# Fitting a nanobody to a pentatricopeptide repeat protein

The surface this nanobody covers is a helical face of a pentatricopeptide repeat-containing protein from flowering plants, where hydrophobic side chains lie among charged ones. All structures and outcomes here are computed, not measured.

Target sequence: MKRKGLVTKETFGLIMRRYAQCRKTKEAIETFKKMEKFGMKNELSDYNRLIDTLSKTRHVQEAQQVFDEMKKKKRFMPDVKTYSILLEGWGEERNLEMV

Starting nanobody: QVQLQESGGGLVQAGGSLRLSCAASGTLSSRAVRGWYRQAPGKEREFVAAINSVGIAIYADSVKGRFTISRDNAKNTVYLQMNSLKPEDTAVYYCAVLRGSSGDDDDDAYWGQGTQVTVSS

Predicted structure:
Amino acid sequence: MKRKGLVTKETFGLIMRRYAQCRKTKEAIETFKKMEKFGMKNELSDYNRLIDTLSKTRHVQEAQQVFDEMKKKKRFMPDVKTYSILLEGWGEERNLEMV
Amino acid sequence: QVQLQESGGGLVQAGGSLRLSCAASGTLSSRAVRGWYRQAPGKEREFVAAINSVGIAIYADSVKGRFTISRDNAKNTVYLQMNSLKPEDTAVYYCAVLRGSSGDDDDDAYWGQGTQVTVSS
């Protein structure tokens, strides 16, 4: 696809990261939700990307909310990667708070 | 490369307790997330508990309030204290070093060889 504006999962990933870096977490999550409207099926790896993005931009509480929502809907089961990125996020947040 | 060795498994009566240990040798980041999974015969391996480098832990719903994960960073060892054991807890318990990256499908953990826990009624 050379000319249709190249809207891909990578495109949404970049937008989500930009919003999260600007502390616009609601917009990052909204961007993630729009992926299905563009015909892109959500997979566990997409949830992991969002959770990781939020965790690494110091929004671990929002990452936890995404994780909890995914579990409640039972659409996907968390995997090793999911637990790792969430716990790394909480660990980093606690380190920063301890100063 | 990391080598993981579980110990502390065995046979116990329902309502009893066991403490599992997992020693790590080799190169392991002090920031690594450590965890326990279990696998009963005929079932998929399932998450039990994990703990990060600063001691924050997450538990599977089925073990909350009965199991406690802890770590001793100086000994490169994690523990799983299992209280109020039920026959449903019968499984091979695997310790793991959890590895994650954003957006990747290929996610490896380092796994131990497992230790058998059998809870009789």

Numbering runs sequentially along each chain, without an antibody scheme. At the start, the binder's CDR2 lies against target Y83, L86, L87, W90 and R94, while its framework covers target V80 and Y83. CDR1 and CDR3 add both packing and polar contacts. Each variant is made from the running best and compared with it.

## 1. Position 105

Binder D105, in CDR3, grazes target K81. Does its charge matter when the change is D to N at position 105?

Computed binding stays about level, and the starting design remains the running best. N105 has no lasting contact, while binder S101 gains a hydrogen bond to target E88. The charge seems dispensable here.

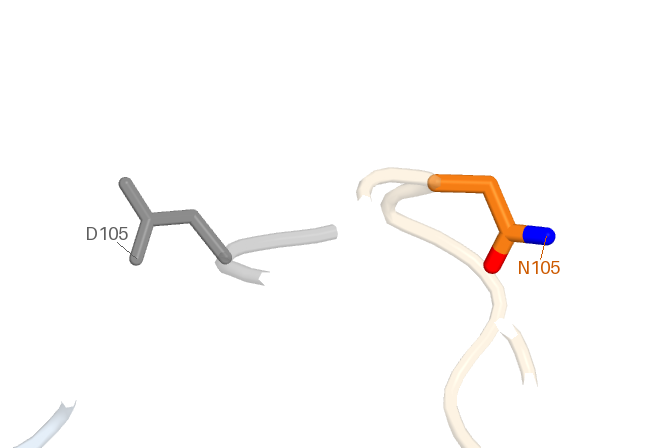
D to N at position 105, with the old side chain gray and the new one orange; target residues, blue in these close-ups, are too distant to appear. These views use one predicted model apiece and draw its polar contacts as dashes; the description keeps to bonds found in a majority of the models.

## 2. Positions 31, 101 and 106

In the binder, R31 forms a salt bridge with target E92, S101 brushes target D52, K81 and I85, and D106 has no regular partner. What follows from R to G at position 31, S to T at position 101 and D to Y at position 106?

The combination is predicted to impair binding severely. No reliable pose emerges, and the blame cannot be assigned to one change.

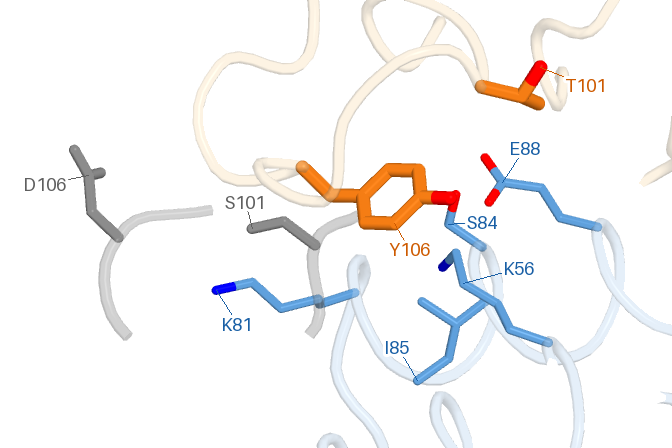
D to Y at position 106 and S to T at position 101, with target K56, K81, S84, I85 and E88.

## 3. Position 56

Binder I56, in CDR2, rests against target W90 and R94. How does I to R at position 56 fare?

It is expected to hurt badly, leaving the complex without a dependable pose. Arginine probably both spoils the hydrophobic packing and brings a positive charge too near target R94.

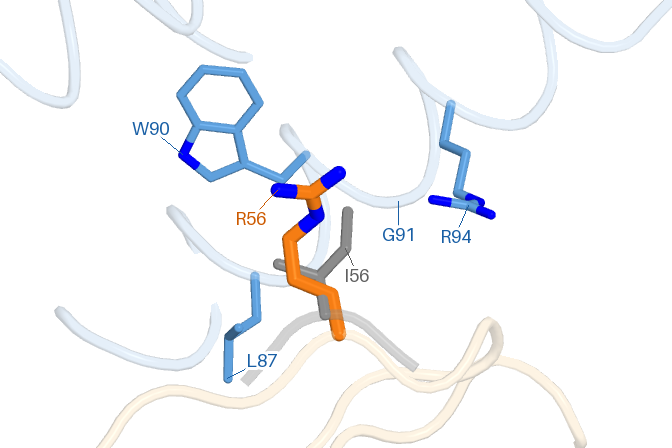
I to R at position 56, with target L87, W90, G91 and R94.

## 4. Position 54

Binder V54 also leans on target R94. Can a ring serve there, with V to H at position 54?

Computed binding drops sharply, and the binder's placement becomes uncertain. Histidine is larger and more polar than valine, and either property could disturb packing against the arginine.

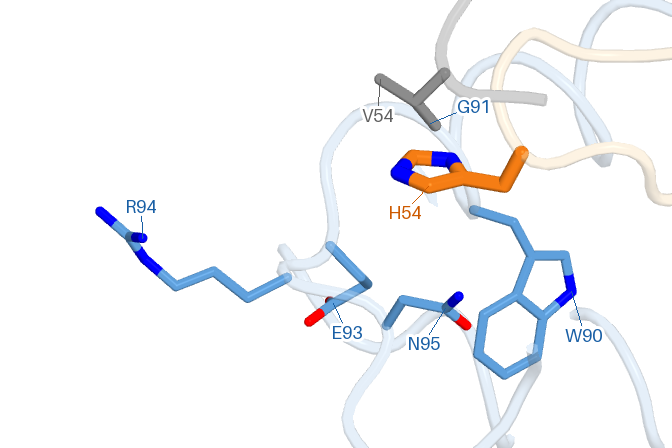
V to H at position 54, with target W90, G91, E93, R94 and N95.

## 5. Positions 52, 104 and 105

Binder N52 lies against target L87 and hydrogen-bonds to its backbone, while binder D104 and D105 skim target K81. What comes of N to L at position 52, D to N at position 104 and D to V at position 105?

Together they are predicted to weaken binding greatly, with no trustworthy pose. Leucine's side chain cannot make that hydrogen bond, a plausible cause that this variant does not isolate.

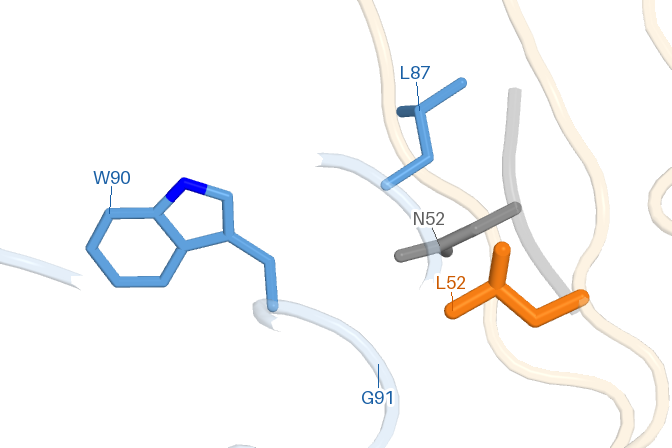
N to L at position 52, with target L87, W90 and G91.

## 6. Position 54

Where binder V54 meets target R94, what about a small amide, with V to N at position 54?

This is expected to reduce affinity steeply, again without a settled pose. Since histidine and asparagine differ in size yet fare alike, the site probably prefers valine's nonpolar, branched shape.

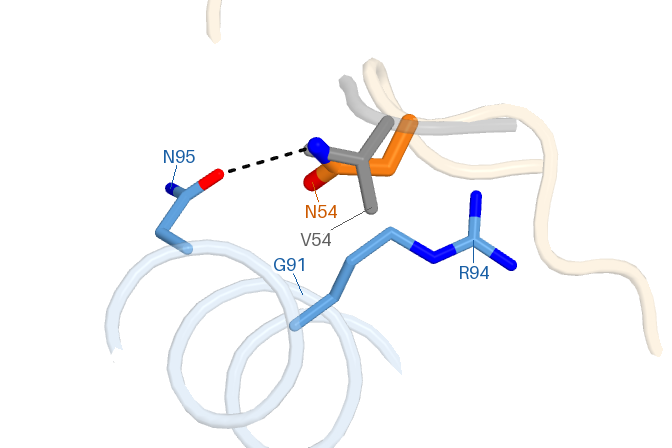
V to N at position 54, with target G91, R94 and N95.

## 7. Positions 51, 98 and 104

Binder L98 packs against target V80 and S84, while binder I51 and D104 only graze target L87 and K81, respectively. How do I to F at position 51, L to M at position 98 and D to S at position 104 work together?

Computed binding falls a long way, and no convincing pose remains. Phenylalanine might crowd the base of CDR2, but the contacts offer no explanation.

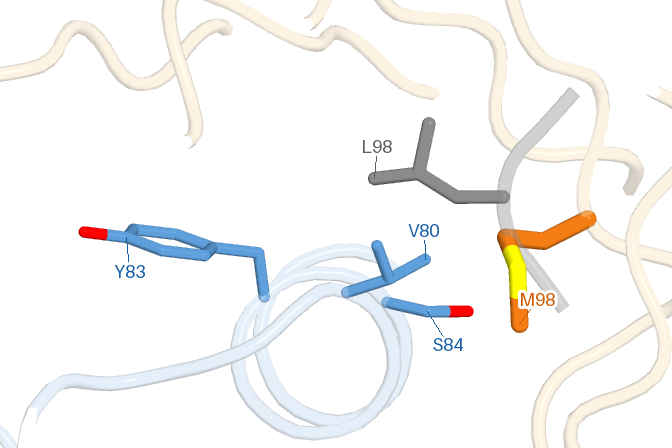
L to M at position 98, with target V80, Y83 and S84.

## 8. Position 102

Binder S102 hydrogen-bonds to target D52. What does S to D at position 102 do?

Predicted binding hardly moves, and the starting design stays. D102 holds no steady contact, as might be expected of an acid offered to another acid. The serine's hydrogen bond apparently contributes little.

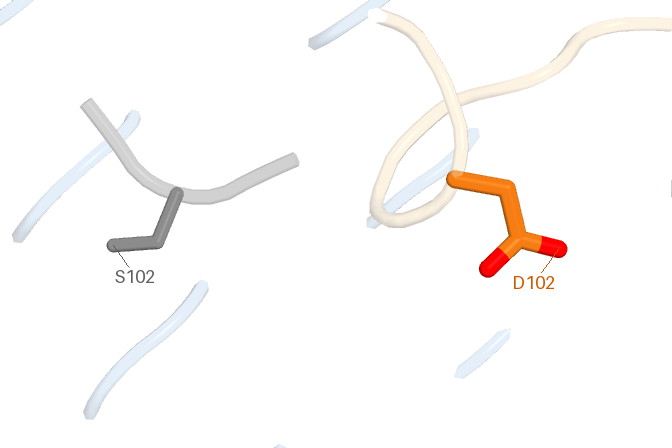
S to D at position 102, with no target residue near enough to draw.

## 9. Position 106

Binder D106 has no persistent contact with the target. What is the effect of D to I at position 106?

The change is predicted to impair binding heavily, and the pose becomes unreliable. Contacts do not explain this. The aspartate may support the shape or solvent exposure of CDR3, which would also fit variant 2, where tyrosine replaces it.

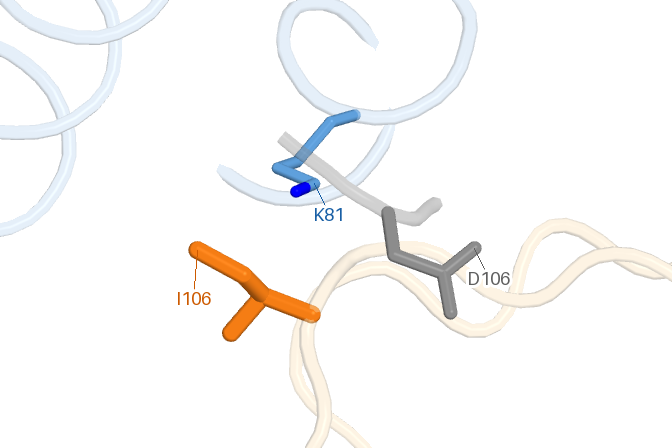
D to I at position 106, with target K81.

## 10. Position 103

Binder G103, in CDR3, has no side chain and no regular target partner. What happens with G to Y at position 103?

It is predicted to improve binding, and this variant becomes the running best. Y103 packs against target N48, R49 and D52 and makes backbone hydrogen bonds to target D52 and K81. Binder S101 and D105 gain backbone hydrogen bonds to target K56 and K81, respectively. The ring likely anchors the loop on a previously unused patch, helping its neighbors settle.

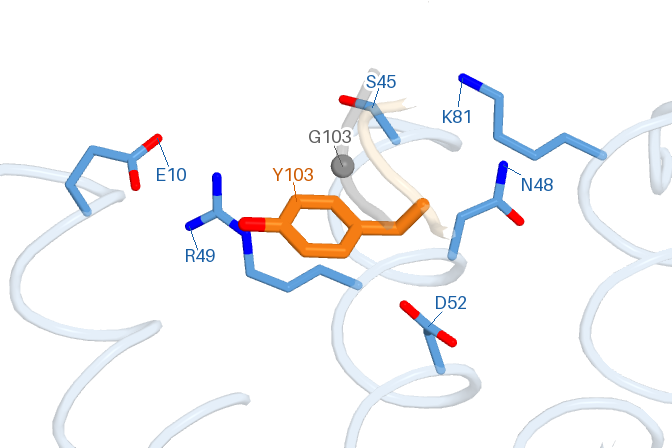
G to Y at position 103, with target N48, R49, D52 and K81 among the residues drawn.

## 11. Position 28

Binder L28, in CDR1, makes no lasting target contact. Does L to I at position 28 register?

Expected affinity is essentially unchanged, so variant 10 stays. I28 has no steady partner either, consistent with a mild swap outside the interface.

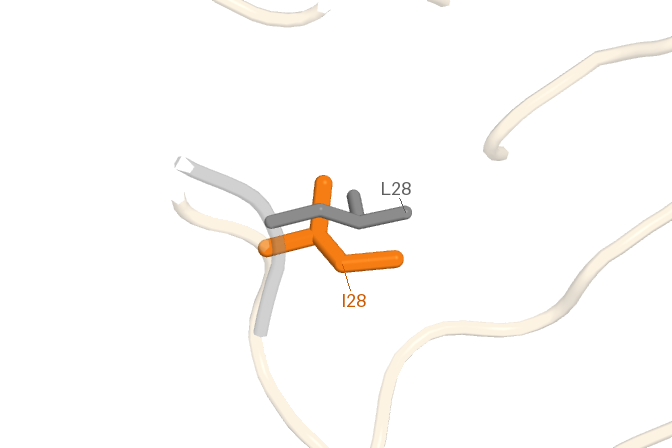
L to I at position 28, with no target residue close enough to show.

## 12. Positions 57, 100 and 108

Binder G100 makes a backbone hydrogen bond to target S84, while binder A57 and D108 brush target L87 and V80, respectively. Where do A to P at position 57, G to Q at position 100 and D to E at position 108 lead?

The set is expected to hurt considerably. Q100 and E108 have no steady contacts, and P57 still only brushes target L87. Binder I58 reaches target F67, and binder R99 gains packing on target S84 and a salt bridge to E88. However, binder S101 and S102 lose their hydrogen bonds, and Y103 leaves target N48. CDR3 seems to shift, though the responsible change is unclear.

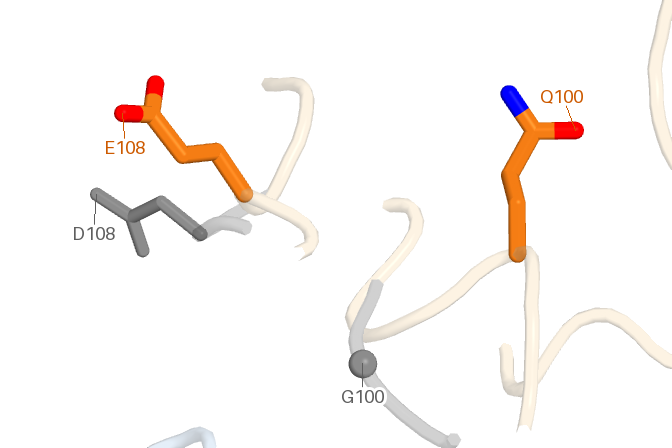
G to Q at position 100 and D to E at position 108, with no target residue in drawing range.

## 13. Positions 102, 104 and 105

Binder S102 hydrogen-bonds to target D52, binder D104 skims target K81, and binder D105 makes a backbone hydrogen bond to that lysine. What results from S to T at position 102, D to E at position 104 and D to G at position 105?

Computed binding goes down. T102 touches the target only lightly, and E104 and G105 keep no steady contact. Binder S101 loses its bond to target K56, and binder Y103 slips off target N48 and R49, suggesting that the tyrosine depends on the surrounding loop.

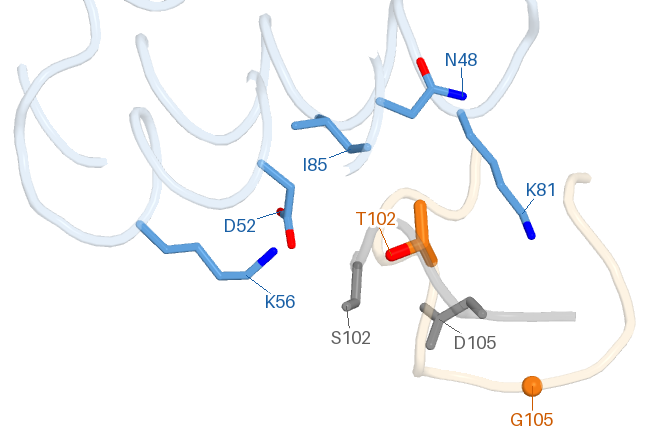
S to T at position 102 and D to G at position 105, with target N48, D52, K56, K81 and I85.

## 14. Positions 33, 99 and 108

Binder V33 sits against target L87, while binder R99 and D108 graze target S84 and V80, respectively. How does the interface take V to P at position 33, R to V at position 99 and D to Y at position 108?

A large reduction in affinity is expected. Yet P33 still packs against target L87, Y108 still grazes target V80, V99 gives up only a faint contact, and binder V54 gains a backbone hydrogen bond to target R94. These contacts leave the loss unexplained.

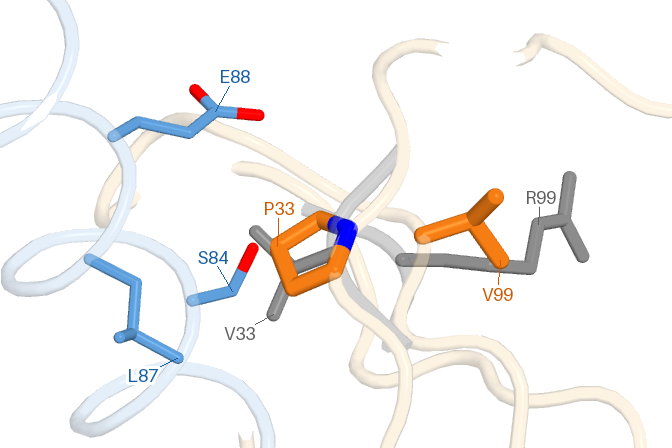
V to P at position 33 and R to V at position 99, with target S84, L87 and E88.

## 15. Positions 31, 100 and 103

In the running best, binder R31 just reaches target N95, binder G100 makes its backbone bond to target S84, and binder Y103 covers target N48, R49 and D52. What about R to K at position 31, G to D at position 100 and Y to S at position 103?

They are predicted to weaken binding markedly. K31 and S103 have no stable contacts, D100 brushes the like-charged target E88, and binder S102 and D105 lose their hydrogen bonds. Removing the ring probably contributes, given variant 10, but the other changes may too.

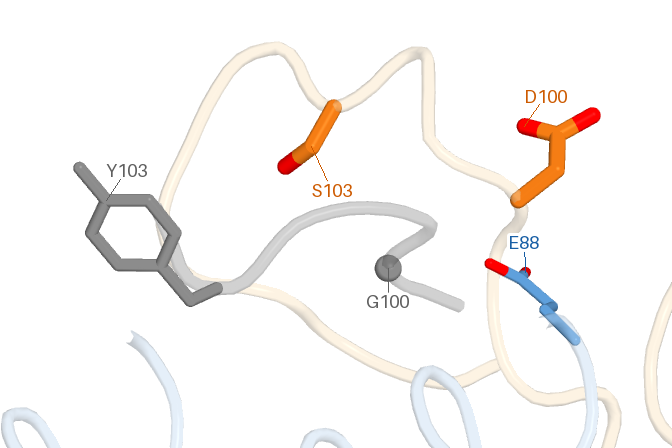
Y to S at position 103 and G to D at position 100, with target E88.

## 16. Positions 58, 98 and 99

Binder I58 packs against target Y83, L86 and L87, binder L98 against target V80, and binder R99 lightly meets target S84. What do I to M at position 58, L to G at position 98 and R to V at position 99 bring?

Computed binding goes up, making this the running best. M58 keeps the old packing and extends it to target F67. G98 only skims the target, V99 has no steady contact, and binder V33 now packs against target S84, although binder G100 and S102 lose their hydrogen bonds. Methionine's longer, flexible chain may suit this hydrophobic patch, but the credit belongs to the set.

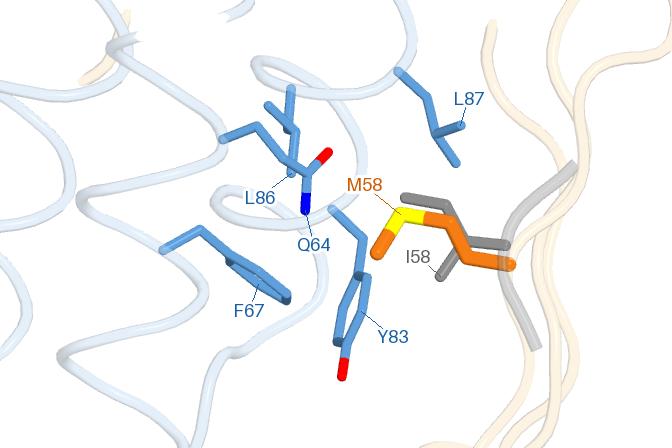
I to M at position 58, with target Q64, F67, Y83, L86 and L87.

## 17. Positions 33, 97 and 102

Binder V33 now contacts target S84 and L87, binder V97 grazes target V80, and binder S102 brushes target D52, K56 and K81. What is the result of V to S at position 33, V to Y at position 97 and S to P at position 102?

The variant is predicted to impair binding. S33 keeps target S84 but loses L87, Y97 still only grazes target V80, and P102 packs against target N48, D52 and I85. Binder Y103 leaves target N48 and gains hydrogen bonds to R17 and D52, binder S101 trades target K56 for K81, and binder V54 leaves target R94. The lost packing may outweigh the new contacts.

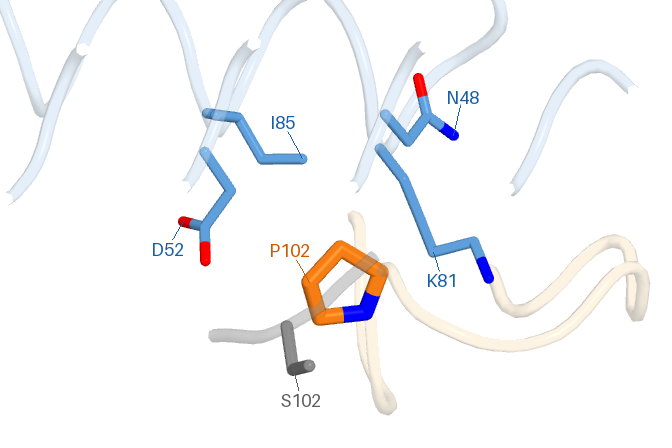
S to P at position 102, with target N48, D52, K81 and I85.

## 18. Position 31

In the running best, binder R31 forms a salt bridge with target E92. How much rides on R to T at position 31?

Computed binding holds roughly steady, and the change is not kept. T31 merely brushes target E88. The salt bridge seems to add little, perhaps because water competes for both charges.

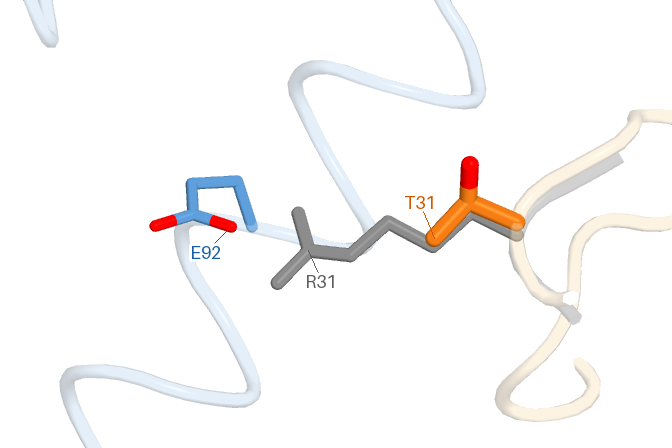
R to T at position 31, with target E92.

## What this target wants from a binder

The overall best is variant 16, which carries Y103 from variant 10 along with M58, G98 and V99. It is predicted to bind far better than the start, with a confidently modelled interface.

Final nanobody: QVQLQESGGGLVQAGGSLRLSCAASGTLSSRAVRGWYRQAPGKEREFVAAINSVGIAMYADSVKGRFTISRDNAKNTVYLQMNSLKPEDTAVYYCAVGVGSSYDDDDDAYWGQGTQVTVSS

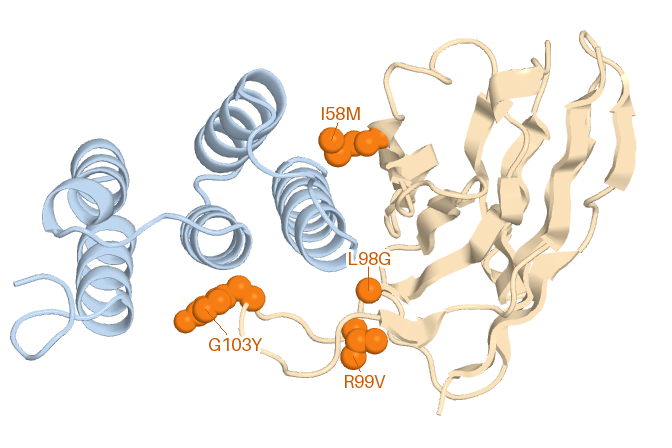
The whole final complex, with the target pale blue, the binder pale orange and side chains that differ from the start as orange spheres.

The predictions favor nonpolar packing from CDR2: binder V54 and I56 against target R94 and W90, and methionine at position 58 across target F67, Y83, L86 and L87, though methionine is tested only alongside other changes. Binder V33 and N52 also meet target L87, with N52 bonding to its backbone. Framework Y37, F47 and W111, never varied, cover target V80 and Y83.

In CDR3, they favor tyrosine at position 103 against target N48, R49 and D52, flanked by backbone hydrogen bonds from binder S101 and D105 to target K56 and K81. The salt bridge at binder position 31 and the hydrogen bond at 102 appear optional.

They argue against polar replacements at binder position 54, a positive charge at 56, a hydrophobic replacement for binder D106, and combinations that dislodge binder Y103.